# Reading the interface between a minibinder and a PIN family toxin

A tryptophan presents its broad ring from a helix on our target, a putative PIN family toxin of a toxin-antitoxin system from Cytophagales. Nonpolar side chains lie around it, and charged patches extend the site.

Target sequence: MKVVLDTNIVFSAILNSNGLIGELLFNSEEQFEFYSSEYIIDELTKYKSKLRSLTKMSEEKIDVSIYQVLKNIDLISMVAISEIHWKRAYELAFDVDEDDTPFVATAIGLEASIWTGDKKLINGLRTKGFRDIYTTAELYELRA

The starting minibinder, 70 residues long: MRFYTVKVRFRDNDGELIERIFPIFVPDDATDEEVVEVAKAKAKRVLLEDFGVPDAEKYVREITITPLFQ

Folding the sequences together gives this model.
């Protein structure tokens, strides 16, 4: 099953690899294929300072943690997703959170599900007919 | 709707050269001037909200706007 992660799921895994998010990300290779948009790299640069503050980790240790998380995630170039899929993603996300458009476009282009903790995004997309969008708990149940 | 990537290179308040890359979304009938204004508006928001840079015109060194599709 193909699953696209948003920025906050990736950020949570970097902060704490021992929680349910880490369990799914590191121990579900046979059940899930994890993807994200290459846009996540830009989003992670704004969180890097916050990671140093929250964890007192060195920049080198933060970079190692990011690498360990991202090696389990295939990053998809924004241009690899077709224009018609981008248009559909924008229609779904623009009035919920247009900054999520790259992740929604990646999911549409890969015929994948979305993994997010953002209930506003889940409800907004489900109301518009995109139903393959799951919380961490729901994704854990799908693994079983 | 038309899609562009915007790359902004700027110096922050400490003099560090920083680069941000983000998408923008414009109406199909947008002029080139309107695309530039959307890009500048989002760059200003990104610089202020993410880096605390209130005067983007003073600190931005380069803006590159590239269509996502031909």
């Amino acid at each position: 099953m193909k699953v696209v992660l948003d920025t906050n799921i990736v950020f949570s895994a970097i902060l704490n690899s021992n929680g349910l998010i880490g369990e799914l990300l590191f121990n579900s290779e046979e059940q899930f294929e994890f993807y994200s948009s290459e846009y996540i790299i830009d989003e992670l640069t704004k969180y890097k300072s916050k990671l140093r503050s929250l964890t007192k980790m060195s920049e080198e240790k933060i970079d190692v943690s990011i690498y360990q998380v991202l090696k389990n995630i295939d990053l998809i170039s924004m241009v690899a997703i077709s224009e018609i899929h981008w248009k559909r993603a924008y229609e779904l996300a623009f009035d919920v959170d247009e900054d999520d458009t790259p992740f929604v476009a990646t999911a549409i282009g890969l015929e994948a599900s979305i993994w997010t903790g953002d209930k506003k995004l889940i409800n907004g997309l489900r109301t518009k007919g995109f139903r393959d969008i799951y919380t961490t708990a729901e994704l854990y149940e799908l693994r079983a | 709707m038309r899609f562009y990537t915007v790359k902004v290179r700027f110096r922050d308040n400490d003099g560090e050269l920083i680069e941000r890359i983000f998408p923008i979304f414009v109406p199909d009938d947008a002029t080139d001037e309107e695309v530039v204004e959307v890009a500048k508006a989002k760059a200003k928001r990104v610089l202020l909200e993410d880096f605390g840079v209130p005067d983007a015109e003073k600190y931005v060194r380069e803006i590159t706007i590239t269509p996502l599709f031909q």

Every structure and binding outcome here is a computer's prediction, and none has been measured. Each round makes two substitutions in the binder and compares the result with the current lead, which at first is the starting design.

## The charged edge and the tryptophan patch

We begin with glutamate 16 to arginine and aspartate 50 to glutamate. Binder Glu16 has no steady partner, while Asp50, on the binder's helix, forms a salt bridge with target Lys46. Is predicted binding improved or set back?

It is set back. Arg16 finds no partner either, and Glu50 rests against the lysine without the bridge. The charge at position 50 is unchanged, so the extra carbon may misplace the carboxylate.

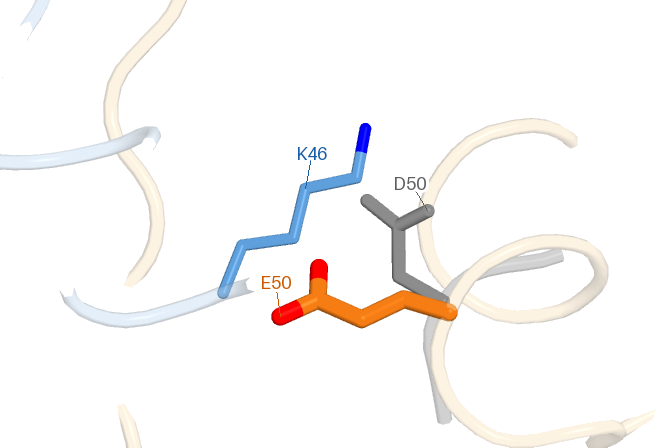
Aspartate 50 to glutamate beside target Lys46, with the old side chain gray, the new one orange and the target residue blue. The close-ups each come from a single predicted structure, whose polar contacts are dashed; the text goes by what most predictions agree on, which may be fewer bonds.

Next come phenylalanine 22 to tryptophan and leucine 68 to phenylalanine. On the binder's second strand, Phe22 grazes target Tyr39, while loop residue Leu68 lies against target Met78, Val79 and Trp86. Does the binder become less sticky?

Yes, the model finds it less sticky. Trp22 gains nothing from its size, Phe68 loses target Val79, and binder Phe3 trades target Tyr90 for Glu83. The added bulk may fit poorly at either position.

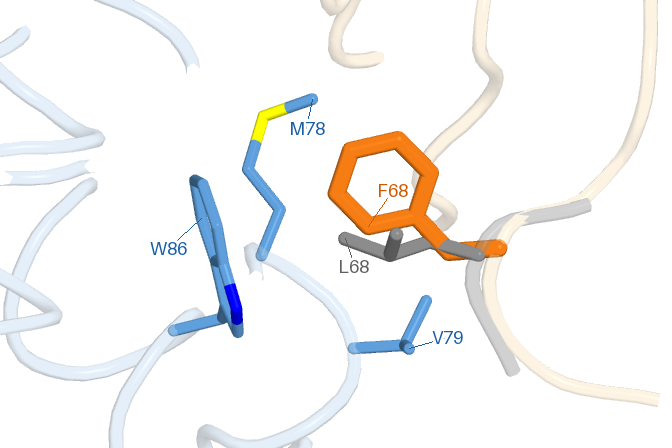
Leucine 68 to phenylalanine near target Met78, Val79 and Trp86.

Now take threonine 5 to valine and phenylalanine 69 to tyrosine. Thr5, on the binder's first strand, touches target Met78, and loop residue Phe69 nestles among target Ile81, Ser82, Glu83 and Trp86. Could this cost some grip?

Yes, the predicted grip loosens greatly, and no reliable pose emerges. One hydroxyl has been removed and another added, and burying the new one without a partner could be costly.

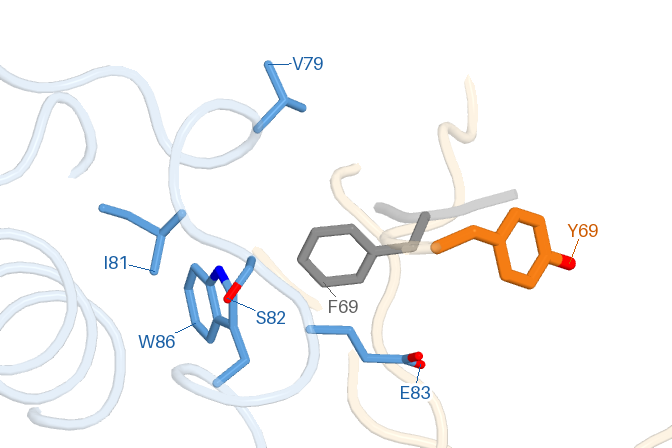
Phenylalanine 69 to tyrosine near target Ile81, Ser82, Glu83 and Trp86.

Consider phenylalanine 3 to leucine with leucine 68 to glutamate. On the first strand, Phe3 meets target Trp86, Lys87 and Tyr90, and binder Leu68 shares that tryptophan. How does this variant stack up against the current lead?

It is predicted to fall far behind, and the model cannot place it confidently. A charge on a nonpolar patch is the likelier culprit, since carboxylates give up their water reluctantly.

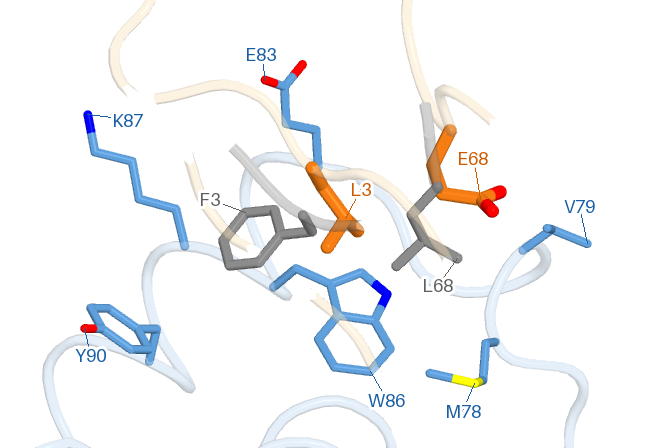
Phenylalanine 3 to leucine and leucine 68 to glutamate, with target Met78, Val79, Trp86, Lys87 and Tyr90.

Suppose we pair phenylalanine 3 to valine with phenylalanine 22 to methionine. The first ring lies on target Trp86, Lys87 and Tyr90, and the second skims target Tyr39. Should we prioritize making this binder?

Yes, predicted binding rises, and both substitutions enter the current lead. Val3 touches only the tryptophan, and Met22 brushes target Tyr39 and Asp42. Binder Met1 gains target Trp86 and Lys87, while binder Arg45 gains a salt bridge to target Asp99. Slimmer side chains may let their neighbours settle closer, though neither substitution can claim the credit alone.

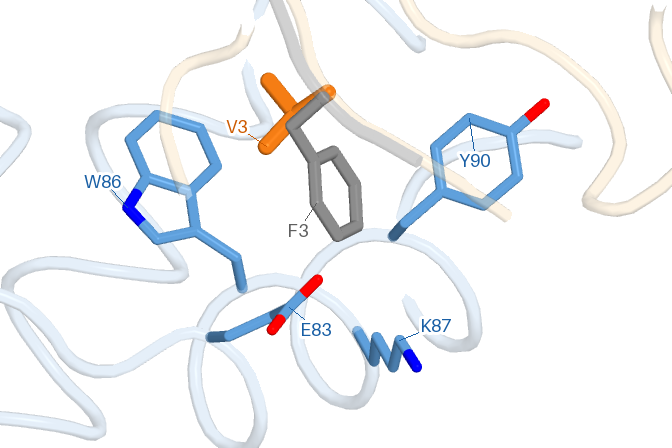
Phenylalanine 3 to valine near target Glu83, Trp86, Lys87 and Tyr90.

## The second strand and its neighbours

From this lead, try isoleucine 18 to phenylalanine and arginine 45 to isoleucine. Strand residue Ile18 just reaches target Thr45, and helix residue Arg45 pairs with target Asp99. Is this an improvement or a regression?

It is a large regression in computed binding. Neither new side chain holds a steady contact, and binder Arg20 loses a bridge to target Glu43. Weaker charge pairing plausibly contributes.

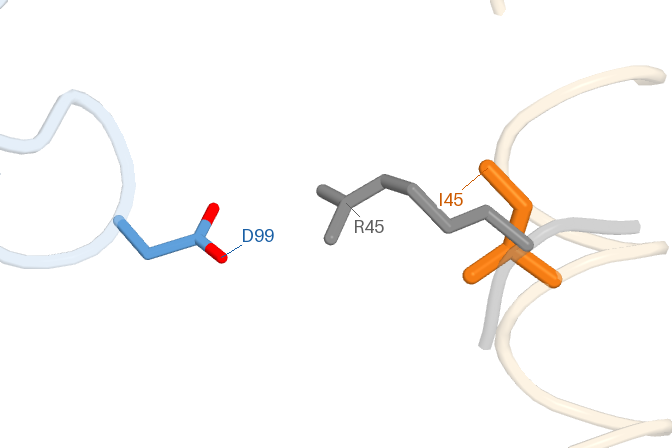
Arginine 45 to isoleucine near target Asp99.

Along the strand we make isoleucine 21 to threonine and methionine 22 to phenylalanine. Ile21 has a backbone hydrogen bond to target Asp42, a residue that binder Met22 lightly touches. Would you expect less stickiness?

Yes, predicted stickiness drops. The backbone bond survives, as it needs no particular side chain, but Phe22 no longer reaches the aspartate and binder Arg20 loses its bridge there. The strand may sit less comfortably.

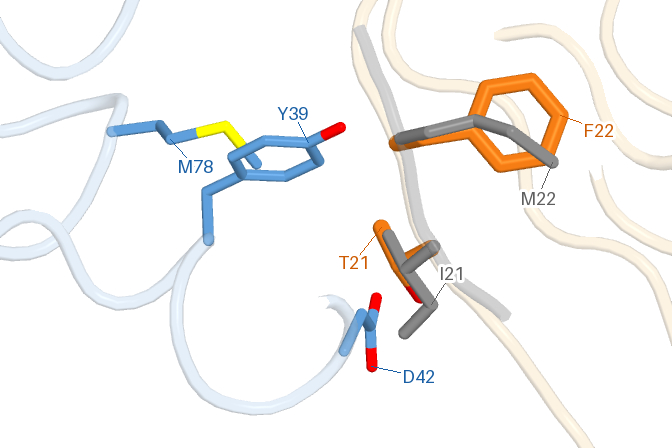
Isoleucine 21 to threonine and methionine 22 to phenylalanine, with target Tyr39, Asp42 and Met78.

The next round brings valine 3 to alanine and phenylalanine 25 to leucine. Val3 leans on target Trp86, while Phe25, on the second strand, spans target Trp86, Tyr90, Glu98 and Thr101. Might the grip suffer?

Yes, the modelled grip weakens sharply, leaving no trustworthy pose. Shrinking two of the tryptophan's partners probably leaves too little surface to cover it.

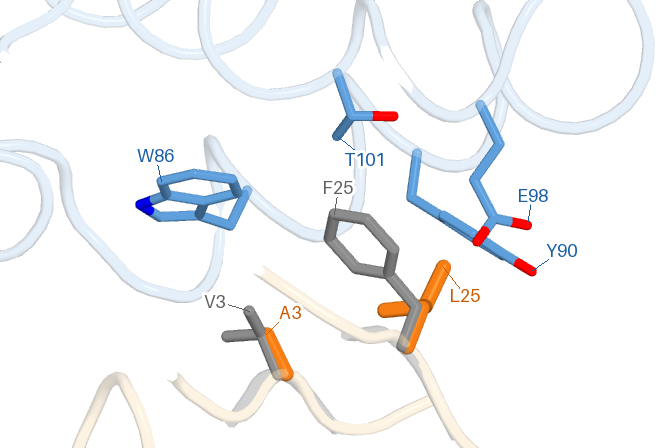
Phenylalanine 25 to leucine and valine 3 to alanine, laid onto the earlier design's pose beside target Trp86, Tyr90, Glu98 and Thr101.

Now come glutamate 19 to asparagine and aspartate 50 to asparagine. Strand residue Glu19 grazes target Asp42, and binder Asp50 pairs with target Lys46 while sitting near the like charge of target Glu43. Where does this variant stand against the current lead?

It stands far behind in predicted binding. Asn19 has no steady contact, and Asn50 touches the lysine but cannot form a salt bridge. Any relief from repulsion seems to be outweighed.

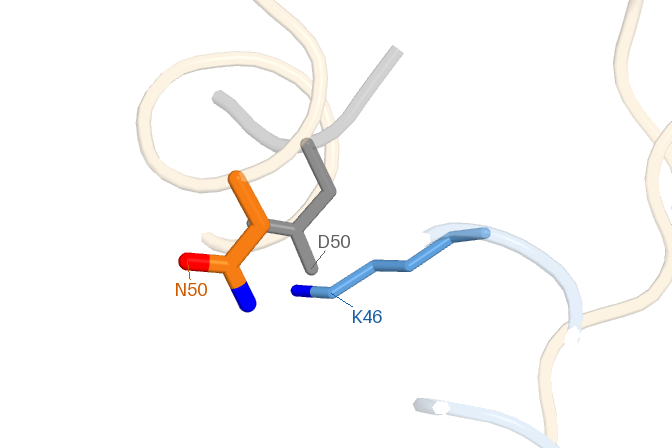
Aspartate 50 to asparagine near target Lys46.

Take isoleucine 18 to methionine with methionine 22 to phenylalanine. The old contacts are light, Ile18 with target Thr45 and binder Met22 with target Tyr39 and Asp42. Does this pair deserve priority?

No, binding is expected to fall. Met18 loses the threonine, Phe22 loses the aspartate, and binder Arg20 stops packing against that aspartate. Restoring this ring has now twice accompanied a setback, which suggests that flexible methionine fits better.

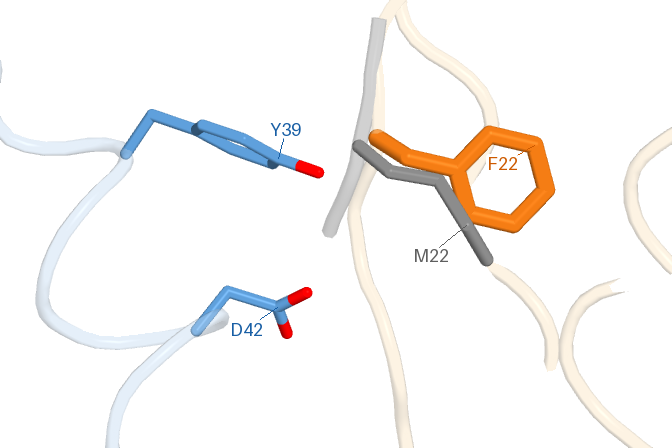
Methionine 22 to phenylalanine near target Tyr39 and Asp42.

Another round combines valine 3 to alanine with methionine 22 to isoleucine, altering side chains that touch target Trp86 and target Tyr39 and Asp42, respectively. Is that a step forward or back?

The prediction is a long step back. Ala3 loses the tryptophan, and Ile22 only skims the tyrosine. Binder Leu68 and Phe69 also lose target Val79 and Ser82, respectively. Alanine may be too small to support this end of the interface.

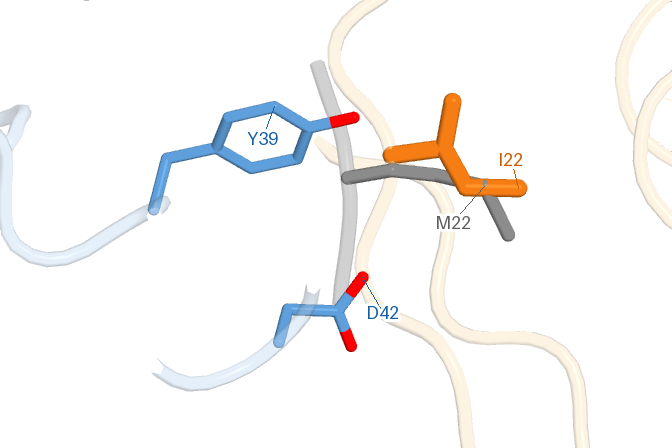
Methionine 22 to isoleucine near target Tyr39 and Asp42.

## The aromatic contacts and the acidic patches

We turn to phenylalanine 51 to isoleucine and leucine 68 to glutamine. From the binder's helix, Phe51 presses on target Thr45 and Lys46, while binder Leu68 covers target Met78, Val79 and Trp86. Does the binder lose stickiness?

Yes, a great deal by the model's estimate. Ile51 has no steady contact, and Gln68 scarcely meets the nonpolar patch. A new salt bridge from binder Glu49 to target Lys46 apparently cannot repay the lost packing.

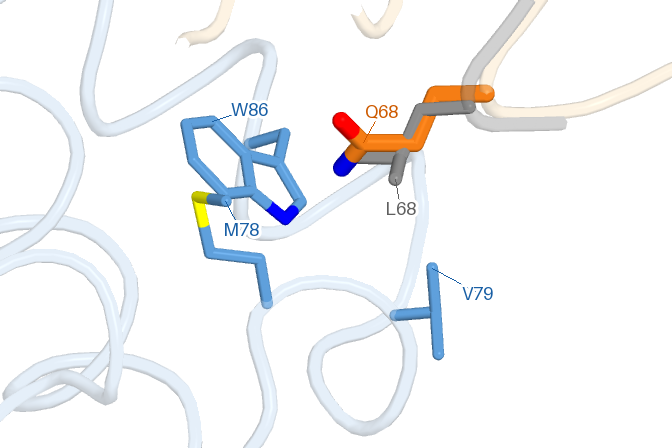
Leucine 68 to glutamine near target Met78, Val79 and Trp86.

Next are glutamate 19 to alanine and phenylalanine 25 to isoleucine. The acid only brushes target Asp42, whereas the ring sits among target Trp86, Tyr90, Glu98 and Thr101. Could the hold on the target loosen?

Yes, the predicted hold loosens severely, with no dependable pose to inspect. Like leucine, isoleucine is nonpolar but lacks a flat aromatic face, which this spot may require.

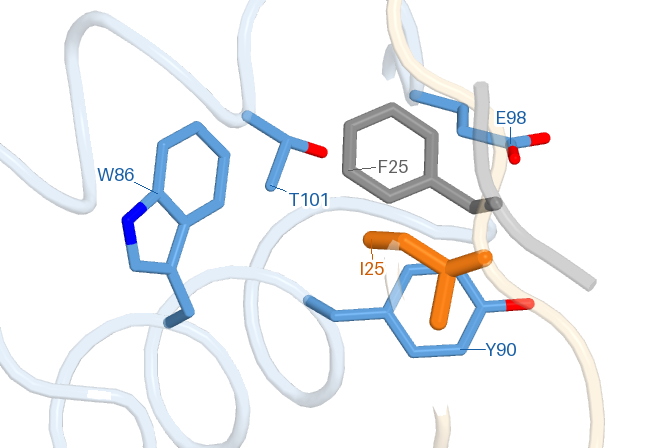
Phenylalanine 25 to isoleucine near target Trp86, Tyr90, Glu98 and Thr101.

Consider isoleucine 18 to valine and glutamate 19 to arginine, at positions that graze target Thr45 and Asp42, respectively. How does this compare with the current lead?

It trails in computed binding. Val18 loses its contact, and Arg19 stays marginal, forming no bridge to the aspartate despite its opposite charge. These small contact changes do not clearly explain the decline.

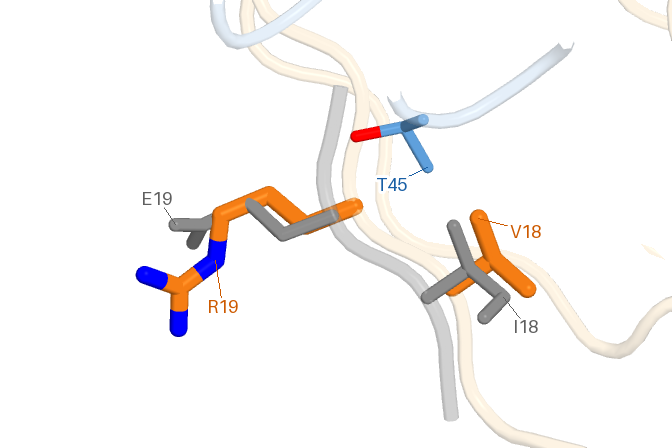
Glutamate 19 to arginine and isoleucine 18 to valine, with target Thr45.

On the helix, we try lysine 42 to leucine and arginine 45 to aspartate. Both old side chains form salt bridges with target Asp99. Should this variant move up our queue?

No, predicted binding falls steeply, and the binder's placement becomes uncertain. Removing two positive charges and adding a negative one probably turns local attraction into repulsion.

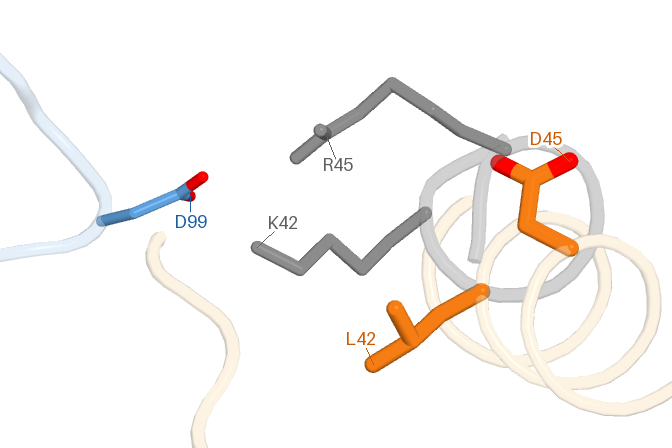
Lysine 42 to leucine and arginine 45 to aspartate, with target Asp99.

Now pair phenylalanine 25 to leucine with phenylalanine 69 to leucine. Both rings touch target Trp86, the first alongside target Tyr90 and the second alongside target Ser82 and Glu83. Does binding improve or regress?

It regresses heavily in the model, and the binder adopts a different pose. Leu25 now meets target Val64 and Tyr67, while binder Leu69 just reaches target Lys48. The rings seem to help determine where the binder sits.

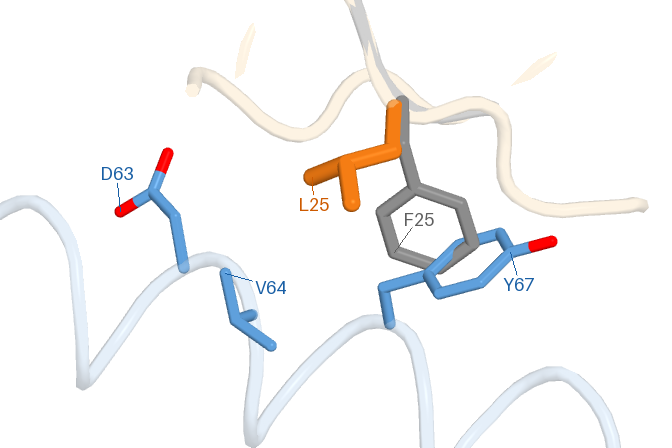
Phenylalanine 25 to leucine, with the old binder laid onto the new pose near target Asp63, Val64 and Tyr67.

## The polar helix face and the terminal loop

Take arginine 20 to tyrosine and leucine 68 to methionine. On the second strand, Arg20 bridges to target Asp42 and Glu43, hydrogen bonds to that aspartate's backbone and touches target Thr45. Binder Leu68 lies on target Met78, Val79 and Trp86. Does the binder become less sticky?

No, it is predicted to be stickier, and both substitutions join the current lead. Tyr20 hydrogen bonds to target Tyr39, Glu43 and Lys46 and rests against target Asp42 and Lys46. Binder Met68 keeps the methionine and tryptophan but gives up the valine. A ring tipped with a hydroxyl may suit this mixed surface by supplying both packing and hydrogen bonds, though the two substitutions' effects cannot be separated.

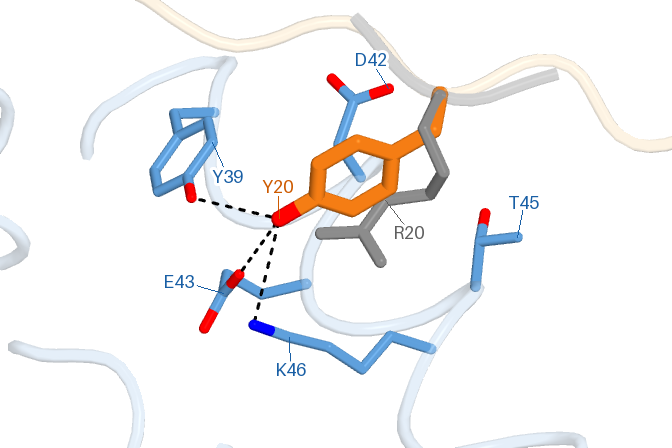
Arginine 20 to tyrosine near target Tyr39, Asp42, Glu43, Thr45 and Lys46.

From here we make phenylalanine 51 to arginine and phenylalanine 69 to tyrosine. The first ring lies on target Thr45 and Lys46, the second on target Ile81, Ser82, Glu83 and Trp86. Could this cost some grip?

Yes, the computed grip is far weaker, and no convincing pose appears. Arg51 may repel the target's lysine, and Tyr69 has now twice accompanied an uncertain pose, so either could be responsible.

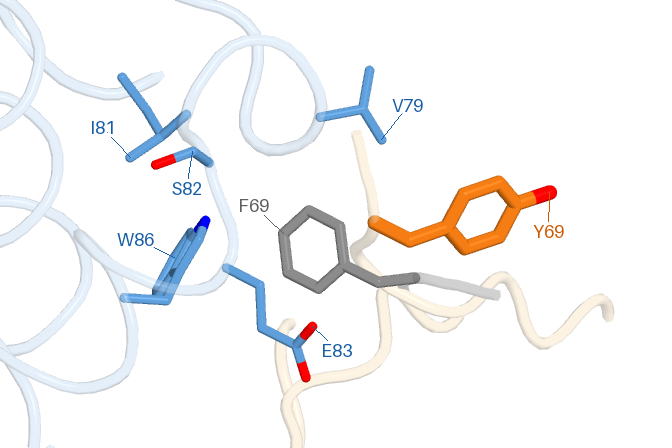
Phenylalanine 69 to tyrosine beside target Val79, Ile81, Ser82, Glu83 and Trp86.

Consider isoleucine 21 to arginine with aspartate 50 to glutamate. Ile21 makes the backbone hydrogen bond to target Asp42, and binder Asp50 bridges to target Lys46. How does this variant measure up to the current lead?

It is predicted to lag behind. Arg21 keeps the backbone bond, adds bridges to target Glu38 and Asp42, and touches target Met78, which binder Pro23 loses. Glu50 shifts its bridge to target Lys50. The new charge pairs may be worth less than the contacts they displace.

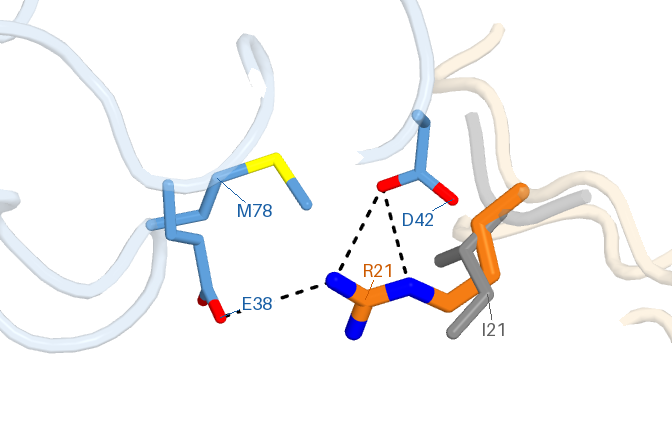
Isoleucine 21 to arginine near target Glu38, Asp42 and Met78.

## The whole interface

The best design carries phenylalanine 3 to valine, arginine 20 to tyrosine, phenylalanine 22 to methionine and leucine 68 to methionine. It is predicted to bind far better than the start, with a confidently modelled interface.

Its sequence: MRVYTVKVRFRDNDGELIEYIMPIFVPDDATDEEVVEVAKAKAKRVLLEDFGVPDAEKYVREITITPMFQ

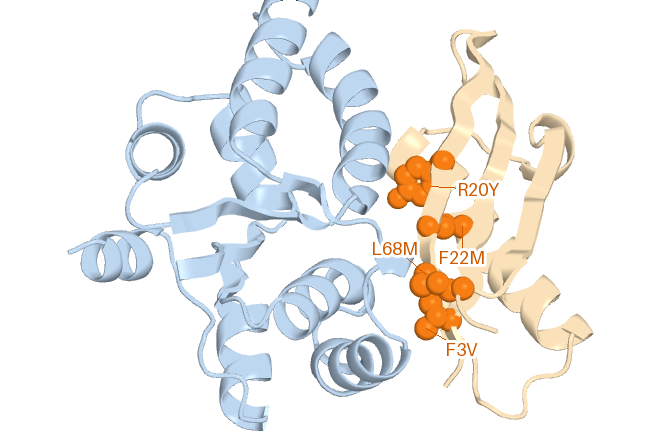
The whole final complex, with the target pale blue, the binder pale orange and side chains that differ from the start as orange spheres.

So what does this target want? The predictions favor nonpolar cover around target Trp86: phenylalanines at binder positions 25 and 69, a compact valine at 3, and methionine or leucine at 68. Along the target helix bearing Tyr39, Asp42 and Lys46, they favor a binder with tyrosine at 20, a backbone hydrogen bond at 21, methionine at 22, a short acid at 50 and phenylalanine at 51. Facing target Asp99, they favor positive charge at binder positions 42 and 45, although only Lys42 makes that bridge in the final model.

They disfavor replacing the ring at binder position 25 with a branched chain, shrinking 3 to alanine, adding polarity at 68 or 69, and lengthening or neutralizing the acid at 50. Because substitutions always come in pairs here, each preference is an inference, firmest where several rounds agree.